# Fitting a minibinder to nicotinamide-nucleotide adenylyltransferase

A protein surface that mixes oily side chains with charges and amides poses a double problem: a binder must cover the nonpolar parts while supplying partners for any polar groups it takes out of water. The site studied here, on nicotinamide-nucleotide adenylyltransferase from the TACK group of archaea, was such a surface. All structures and binding outcomes below were predicted computationally, and none was measured in an experiment.

Target sequence: MKRALFIGRFQPFHIGHLESVKHILSTYDEVVVVVAAAQYSYTMENPFTAGERVEMVKRGLGPLYERSYIIPIDNVPSNYEWPRHVLNYTPRAEAVFSNNRFVRMLFQEYGYRTYETPLVEGVSGSIVRRRMAEGGDWRSLVPPPVASLIDEINGVERVKSLYAMRVSMRGERFEG

Starting minibinder, 64 residues: RLEELLEDLKEAWDKMDSDDLYELFNNNFDKLLEKGLTPNEIEDVFKRFAKRFFGIDSDDFSII

Co-folded model of the target and the binder:
């Protein structure tokens, strides 16, 4: 049994994440999808709750769900202790996949082999969220079942409201 | 020294076609290590950048 961790925020789960899972499962028997920063929600960078993100991952994985664990895990005050915290809540795994350099460094210090996953051009969480905020085409960037979930929770309206709230409260201009 | 680091990050940000803070931080993490910063110091620099240029408070920010 070969198992790997795939660590991300999934704000929201998008087609790049799905391709990453397919990439991992081409070599590993199972994947543990760790929904990181689980305690953050209702901010422009983290609009969706951990529970919503768990469901997005499950729906986005479709048949691949049968080879997957989905485990939400909070950040902890000490980044130094965070990999131990993750490992206490996850089934045993032998590798860590993340495109976040800081995540890879933390797990490397715990003796884990770490890897990047292939990127999908033009797809990132921030691109998806920006398109939601601006009324652009975000649906093509996520699996259709995830788009349906975002509709069910009024996710686009949530993101627009969070964007409007940030501008109203801060008034800061972005230089450059 | 902090101000210089923030200005360097701002220049890197301005060159990006993306508005993804995590992409910026990923691209610059190793450069800051090479300058002698510890991982905790690097996280602090990124949090200060997010606050100064985006108004994101440290309570709302996750480097992970």
């Amino acid at each position: 049994m070969k198992r790997a961790l795939f660590i991300g925020r999934f704000q929201p789960f998008h087609i790049g994440h799905l391709e990453s899972v397919k990439h991992i499962l081409s070599t590993y028997d199972e994947v543990v999808v760790v929904v990181a920063a689980a305690q953050y929600s209702y901010t422009m960078e983290n609009p969706f709750t951990a529970g919503e993100r768990v469901e997005m991952v499950k729906r986005g994985l479709g048949p691949l769900y049968e080879r997957s664990y989905i485990i939400p895990i909070d950040n902890v005050p000490s980044n130094y202790e965070w990999p131990r915290h993750v490992l206490n809540y996850t089934p045993r795994a032998e590798a860590v996949f993340s495109n976040n350099r800081f995540v890879r460094m933390l797990f490397q210090e715990y003796g884990y082999r770490t890897y990047e996953t292939p990127l999908v051009e033009g797809v990132s969480g921030s691109i998806v969220r920006r398109r939601m905020a601006e009324g652009g085409d975000w649906r093509s960037l996520v699996p259709p079942p995830v788009a349906s979930l975002i509709d069910e929770i009024n996710g686009v309206e949530r993101v627009k409201s969070l964007y409007a709230m940030r501008v109203s409260m801060r008034g800061e201009r972005f230089e450059g | 020294r902090l101000e210089e680091l923030l200005e360097d990050l701002k220049e890197a940000w301005d060159k990006m076609d993306s508005d993804d803070l995590y992409e910026l931080f990923n691209n610059n993490f190793d450069k800051l290590l090479e300058k002698g910063l510890t991982p905790n110091e690097i996280e602090d620099v990124f949090k200060r950048f997010a606050k100064r240029f985006f108004g994101i408070d440290s309570d709302d920010f996750s480097i992970i």

The binder's second helix lay against target Arg101, Phe102 and Met105, while its C-terminal tail reached target Tyr40, Asn75, Trp82 and Asn100. Each variant was made from, and compared with, the current lead, initially this starting design.

## The second helix and the loop before it

F29W, in the second helix, greatly reduced predicted binding. Binder Phe29 had rested against target Arg101, Phe102 and Met105, whereas the tryptophan variant could not be placed reliably on the target. Both side chains are hydrophobic, so the likely difficulty was the size of the indole ring. The mutation was discarded.

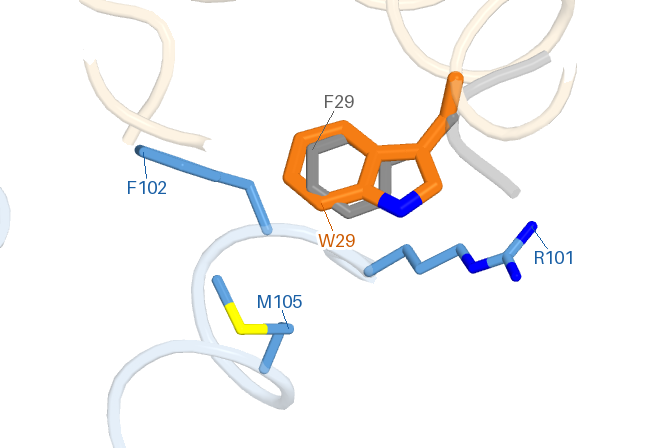
F29W is shown with the old side chain in gray, the new one in orange, and target Arg101, Phe102 and Met105 in blue. Dashes in these pictures mark polar contacts in a single prediction; the text goes by what most predictions agree on, which may be fewer bonds.

The Y22K variant, altered earlier in the same helix, was predicted to bind far more weakly and was dropped. Binder Tyr22 had lain against target Arg9; with lysine, the binding geometry became uncertain. Putting a positive charge beside an arginine may have introduced repulsion.

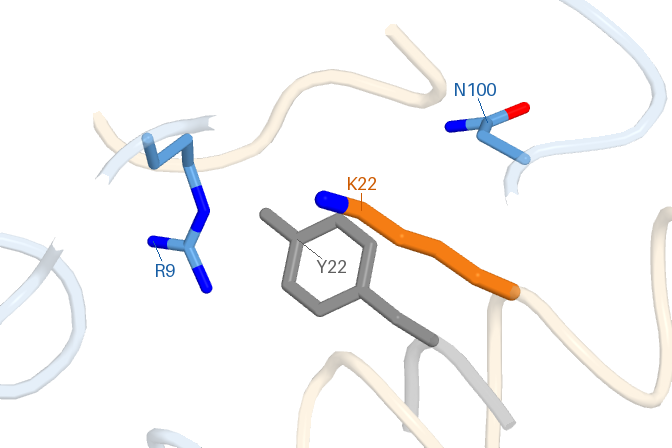
Y22K is shown beside target Arg9 and Asn100.

F29Q was expected to reduce affinity and was not kept. The ring that had covered target Arg101, Phe102 and Met105 gave way to an amide, and the model found no dependable arrangement. Glutamine is costly to remove from water and probably suited this largely nonpolar patch poorly.

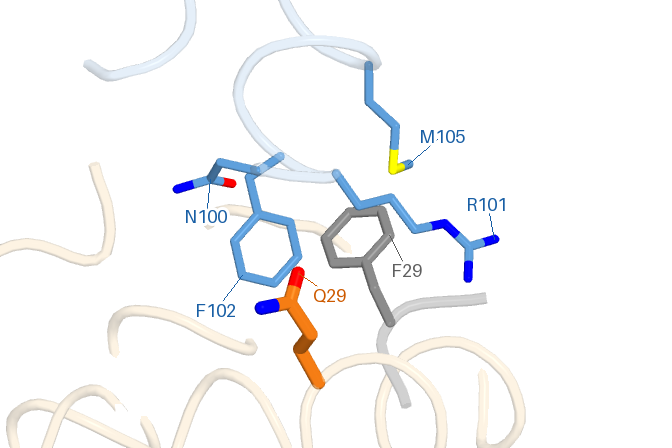
F29Q appears with target Asn100, Arg101, Phe102 and Met105.

S18N, in the loop before the second helix, left predicted binding essentially unchanged. Binder Ser18 had only grazed target Ser126, and asparagine found no lasting partner. Little seemed to depend on so marginal a contact, and the starting design remained the current lead.

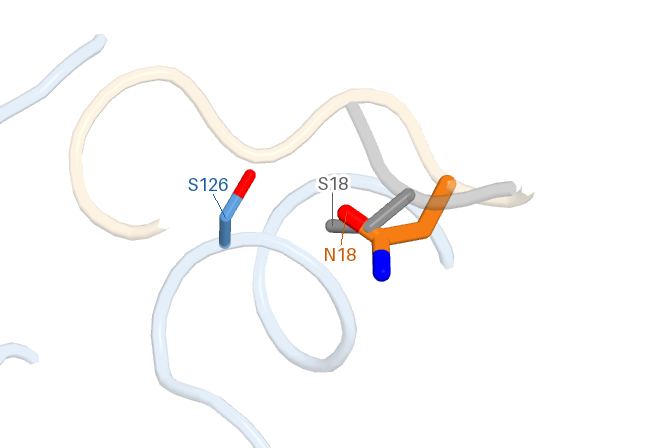
S18N is shown near target Ser126.

## The C-terminal loop

With S62I, the binder was less likely to bind, by the model. Binder Ser62 had sat against target Tyr40 and hydrogen-bonded to target Asn75, but the variant had no well-defined placement. Isoleucine lacks the hydroxyl and adds branched bulk, either of which could have caused the loss. Serine was retained.

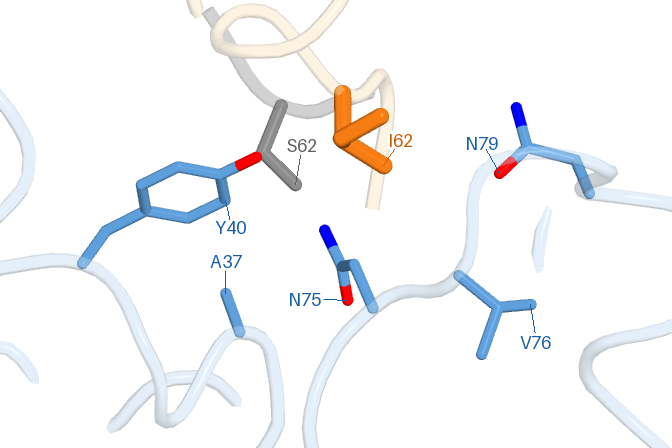
S62I is shown among target residues including Tyr40, Asn75 and Asn79.

G55Q, just after the third helix, made no appreciable difference to predicted binding. Binder Gly55 had lacked a consistent partner, whereas glutamine leaned on target Arg170. Elsewhere, hydrogen bonds appeared from binder Asp20 to target Ser124 and from binder Tyr22 to target Arg9. Extra contacts thus did not guarantee a predicted gain, and the mutation was not adopted.

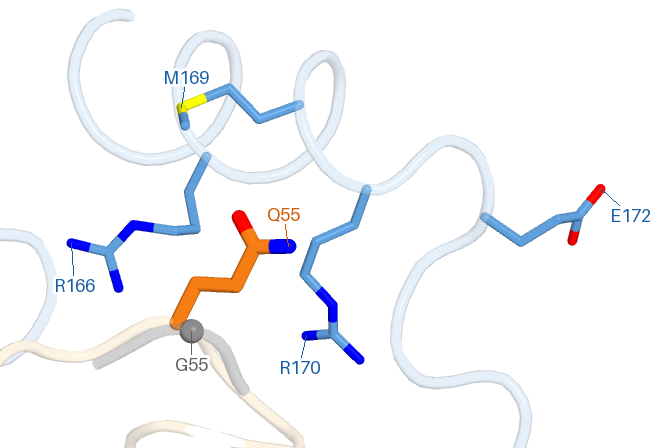
G55Q appears with target Arg166, Met169, Arg170 and Glu172.

## The first and second helices

K10Y, in the first helix, sharply reduced predicted binding and was rejected. Binder Lys10 had made no persistent contact with the target, yet the variant could not be positioned with confidence. The contacts did not explain this result.

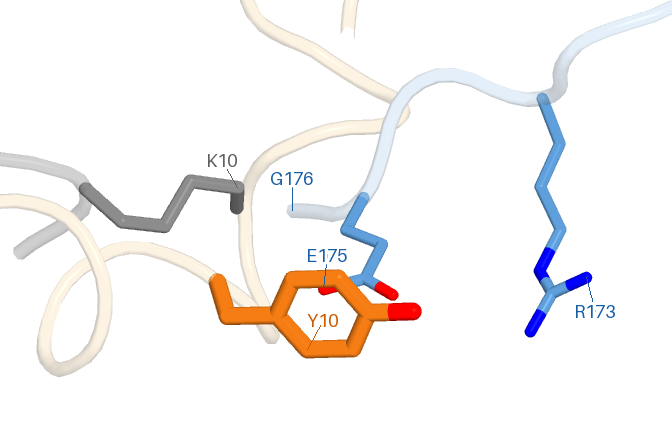
K10Y is shown with the variant laid onto the earlier design's pose, near target Arg173, Glu175 and Gly176.

Y22Q improved predicted binding, and this variant became the current lead. Where binder Tyr22 had pressed against target Arg9, glutamine only brushed target Asn100, and binder Ile64 also lost its packing against target Phe102. These contacts offered no clear reason for the gain. Taken with the lysine result, it suggested that the aromatic ring was dispensable and that a neutral polar group suited the neighborhood of an arginine better than a positive one.

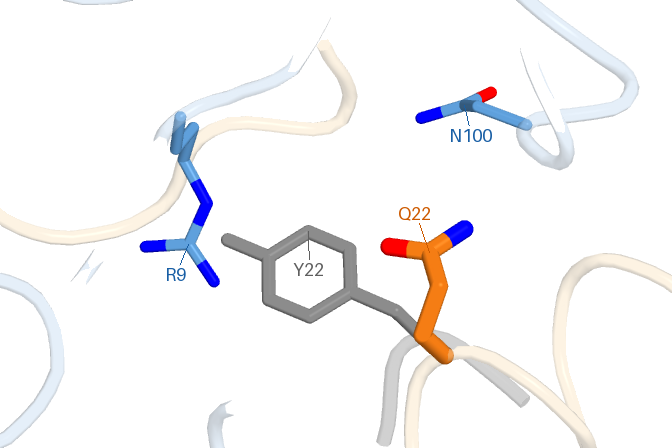
Y22Q is shown beside target Arg9 and Asn100.

## Where the tail and second helix met target loops

D60M, in the tail, was expected to reduce affinity severely relative to the new lead. Binder Asp60 had hydrogen-bonded to target Thr43 and Asn46 while fitting against Thr43. Methionine merely skimmed target Tyr40, and binder Ser62 lost its packing on that same ring. The carboxylate probably fastened this stretch of the tail through hydrogen bonds that a thioether could not replace, so aspartate stayed.

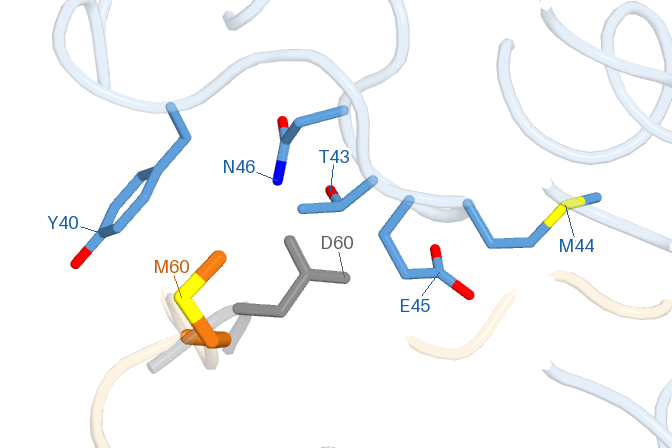
D60M appears with target Tyr40, Thr43, Met44, Glu45 and Asn46.

The I63F variant was much less likely to bind, by the model, and was set aside. Binder Ile63 had packed against target Phe102 and made a backbone hydrogen bond to target Asn100; phenylalanine kept only a faint touch with Asn100. Binder Asn26 also lost its hydrogen bonds to the backbone of target Asn99 and Arg101.

New contacts did not compensate: binder Asp20 formed a salt bridge with target Arg129, binder Leu21 a backbone hydrogen bond with target Glu45, and binder Gln22 a packing contact with target Arg9. Such scattered changes suggested that the larger ring had shifted the whole binder.

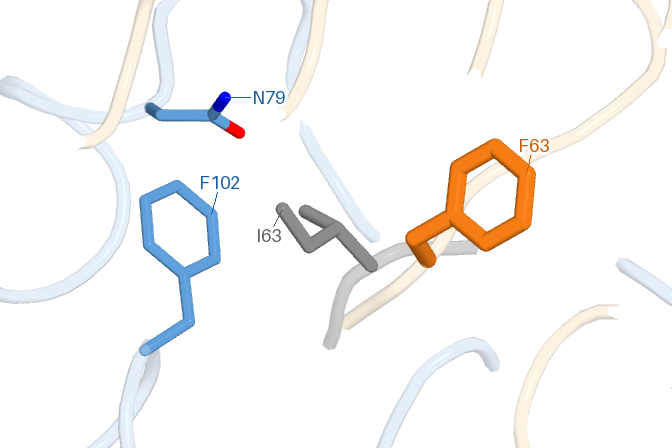
I63F is shown with target Asn79 and Phe102.

Predicted binding fell steeply with N26G, which was not carried forward. Binder Asn26 had rested on target Arg101 and hydrogen-bonded to the backbone of target Asn99 and Arg101. Without that side chain, the model reached no trustworthy complex. Bonds to backbone groups can fix a binder's position precisely, so their removal was a plausible cause, although glycine may also have loosened the second helix.

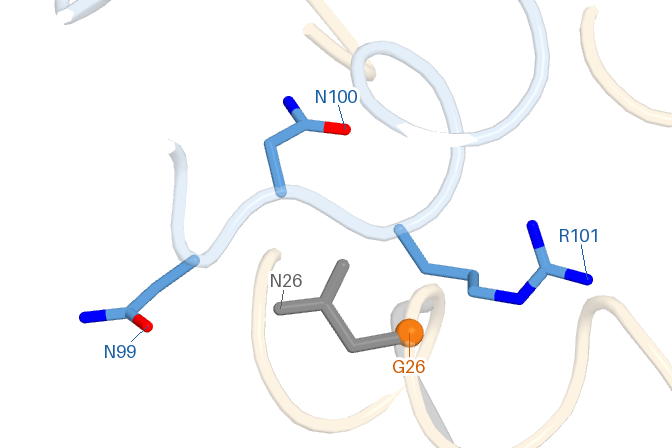
N26G is shown with the variant laid onto the earlier design's pose, beside target Asn99, Asn100 and Arg101.

## The terminal residue

I64L, at the binder's C-terminus, left predicted affinity about where it was. Like isoleucine, leucine nestled against target Trp82 and Val103 and made a backbone hydrogen bond to target Asn100; it also reached target Phe102. The pocket apparently accepted either branching pattern at this size. The current lead kept Ile64.

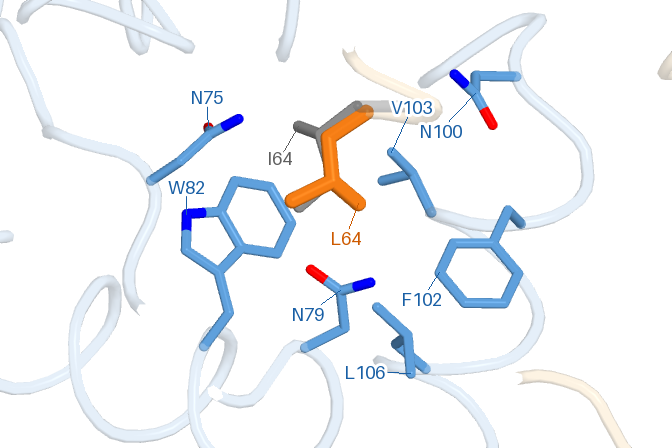
I64L is shown among target residues including Trp82, Asn100, Phe102 and Val103.

The I64V variant was predicted to bind much more weakly and was discarded. Valine still met target Trp82 and Val103 and added Phe102, but the backbone hydrogen bond to target Asn100 disappeared. Being one carbon smaller than isoleucine or leucine, it may have been unable to fill the pocket while holding the backbone in bonding position.

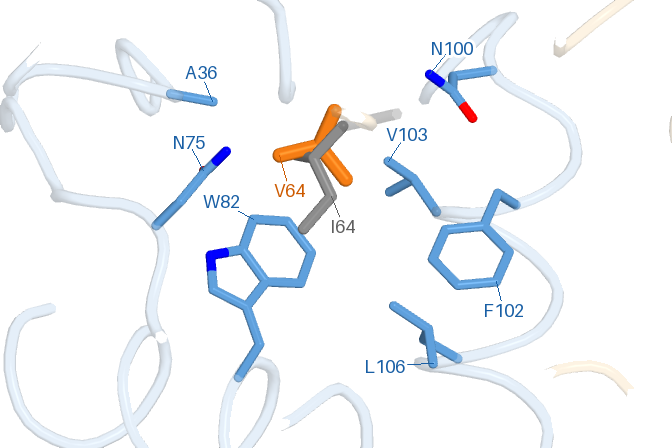
I64V appears with target residues including Trp82, Asn100, Phe102 and Val103.

## The third helix and the middle of the tail

F53D, in the third helix, caused a large drop in predicted binding and was rejected. Binder Phe53 had made only glancing contact with target Met169, and aspartate had no stable partner. Binder Gln22 gained a hydrogen bond to target Arg9, and binder Ile64 regained target Phe102, so the interface contacts did not account for the drop. The ring may instead have supported the binder's own fold, a role that a small charged residue would fill poorly.

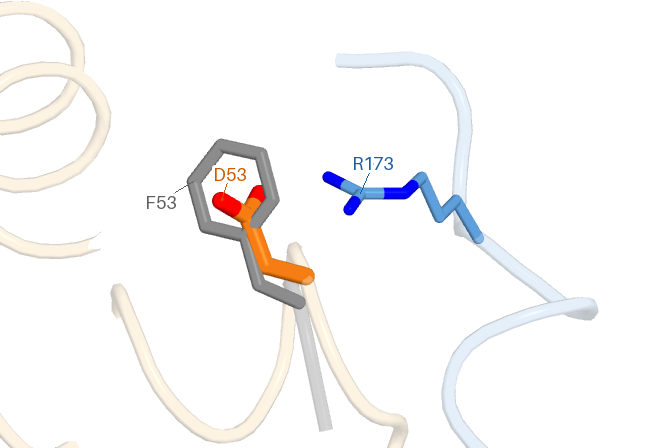
F53D is shown with the old binder laid onto the new pose, near target Arg173.

F61A, in the tail, was expected to reduce affinity greatly. Binder Phe61 had lightly touched target Tyr40, whereas alanine held no regular contact; binder Ile64 again picked up target Phe102. The lost contact seemed too slight to explain the result, and the ring perhaps helped to shape the tail. Phenylalanine was retained.

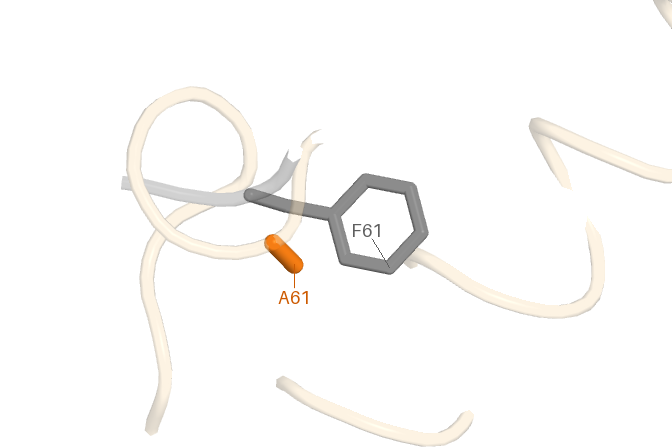
F61A is shown with no target residue close enough to be drawn.

## The helical face and the edge of the tail

F29Y, in the second helix, made binding far less likely, by the model, and was dropped. Phenylalanine had lain across target Arg101, Phe102 and Met105, but adding a single hydroxyl left the binder's placement unresolved. Together with tryptophan and glutamine, tyrosine suggested that this position tolerated neither added bulk nor added polarity.

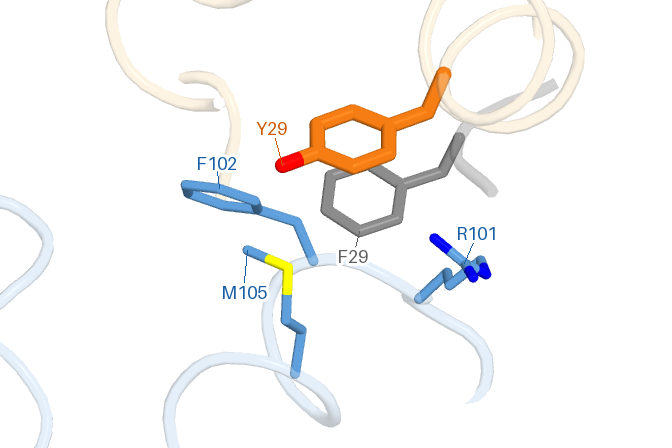
F29Y is shown against target Arg101, Phe102 and Met105.

D59S, in the tail, was expected to enhance affinity, and it joined Y22Q in the current lead. Aspartate and serine alike only grazed target Tyr40, so the contacts left the gain unexplained. Removing a negative charge next to binder Asp60 might have eased repulsion within the tail.

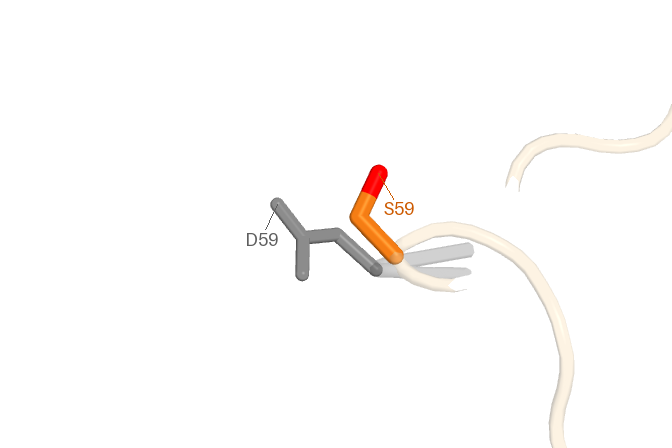
D59S appears without target residues, as none was near enough to be drawn.

The F29V variant was predicted to bind far more tightly and became the current lead. Valine preserved the packing that phenylalanine had made with target Arg101, Phe102 and Met105. In addition, binder Leu33 reached target Met105, binder Pro39 met target Leu106, and binder Asn40 hydrogen-bonded to the backbone of target Pro77. A smaller nonpolar side chain probably let the second and third helices settle closer to the target. That reading also fitted the other substitutions here, since tryptophan and tyrosine were larger and glutamine was polar.

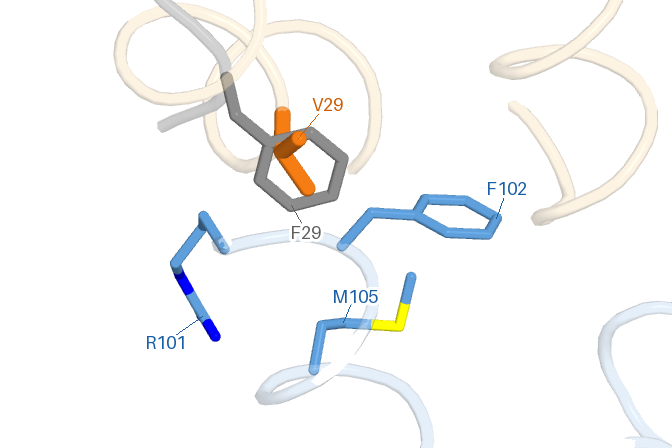
F29V is shown against target Arg101, Phe102 and Met105.

## The assembled interface

The best design overall carried Y22Q+F29V+D59S. Its predicted binding was greatly improved over the start, and its interface was modelled with confidence.

Final sequence: RLEELLEDLKEAWDKMDSDDLQELFNNNVDKLLEKGLTPNEIEDVFKRFAKRFFGIDSSDFSII

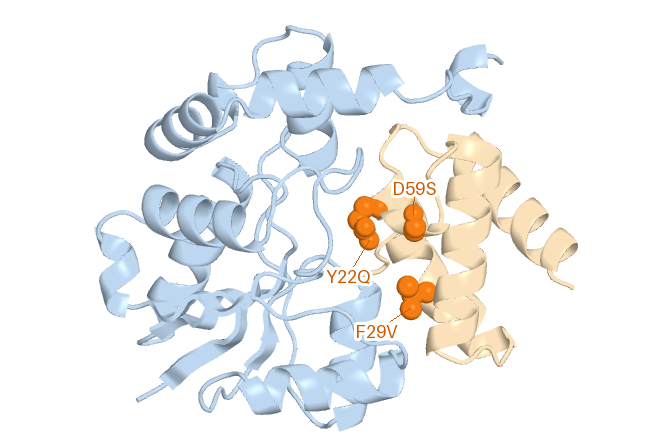
The whole final complex is shown with the target in pale blue, the binder in pale orange, and the side chains that differ from the start as orange spheres.

On the binder's helices, the predictions favored a compact hydrophobic residue at position 29, with Leu33, Pro39 and Ile42 completing the cover over target Phe102, Met105 and Leu106. Polar contacts bordered this patch. Binder Asn26 bonded to the backbone of target Asn99 and Arg101, binder Asp30 formed a salt bridge with Arg101, and binder Asn40 and Glu43 bonded to target Asn79. Of these binder positions, only 26 and 29 were tested by mutation.

In the binder's tail, the predictions favored Asp60 for hydrogen bonds to the target loop from Thr43 to Asn46, and the small hydroxyl-bearing Ser62 beside target Tyr40 and Asn75. They preferred isoleucine to an aromatic ring at position 63, against target Phe102, and isoleucine or leucine at position 64, against target Trp82 and Val103. At the binder's margins, neutral polar Gln22 and Ser59 were favored.

The binder changes to avoid, by the model, were added bulk or polarity at 29, lysine at 22, loss of the hydrogen-bonding side chains at 26, 60 and 62, and a smaller residue at 64. The predictions also favored keeping binder Lys10, Phe53 and Phe61, even though they made little or no contact with the target.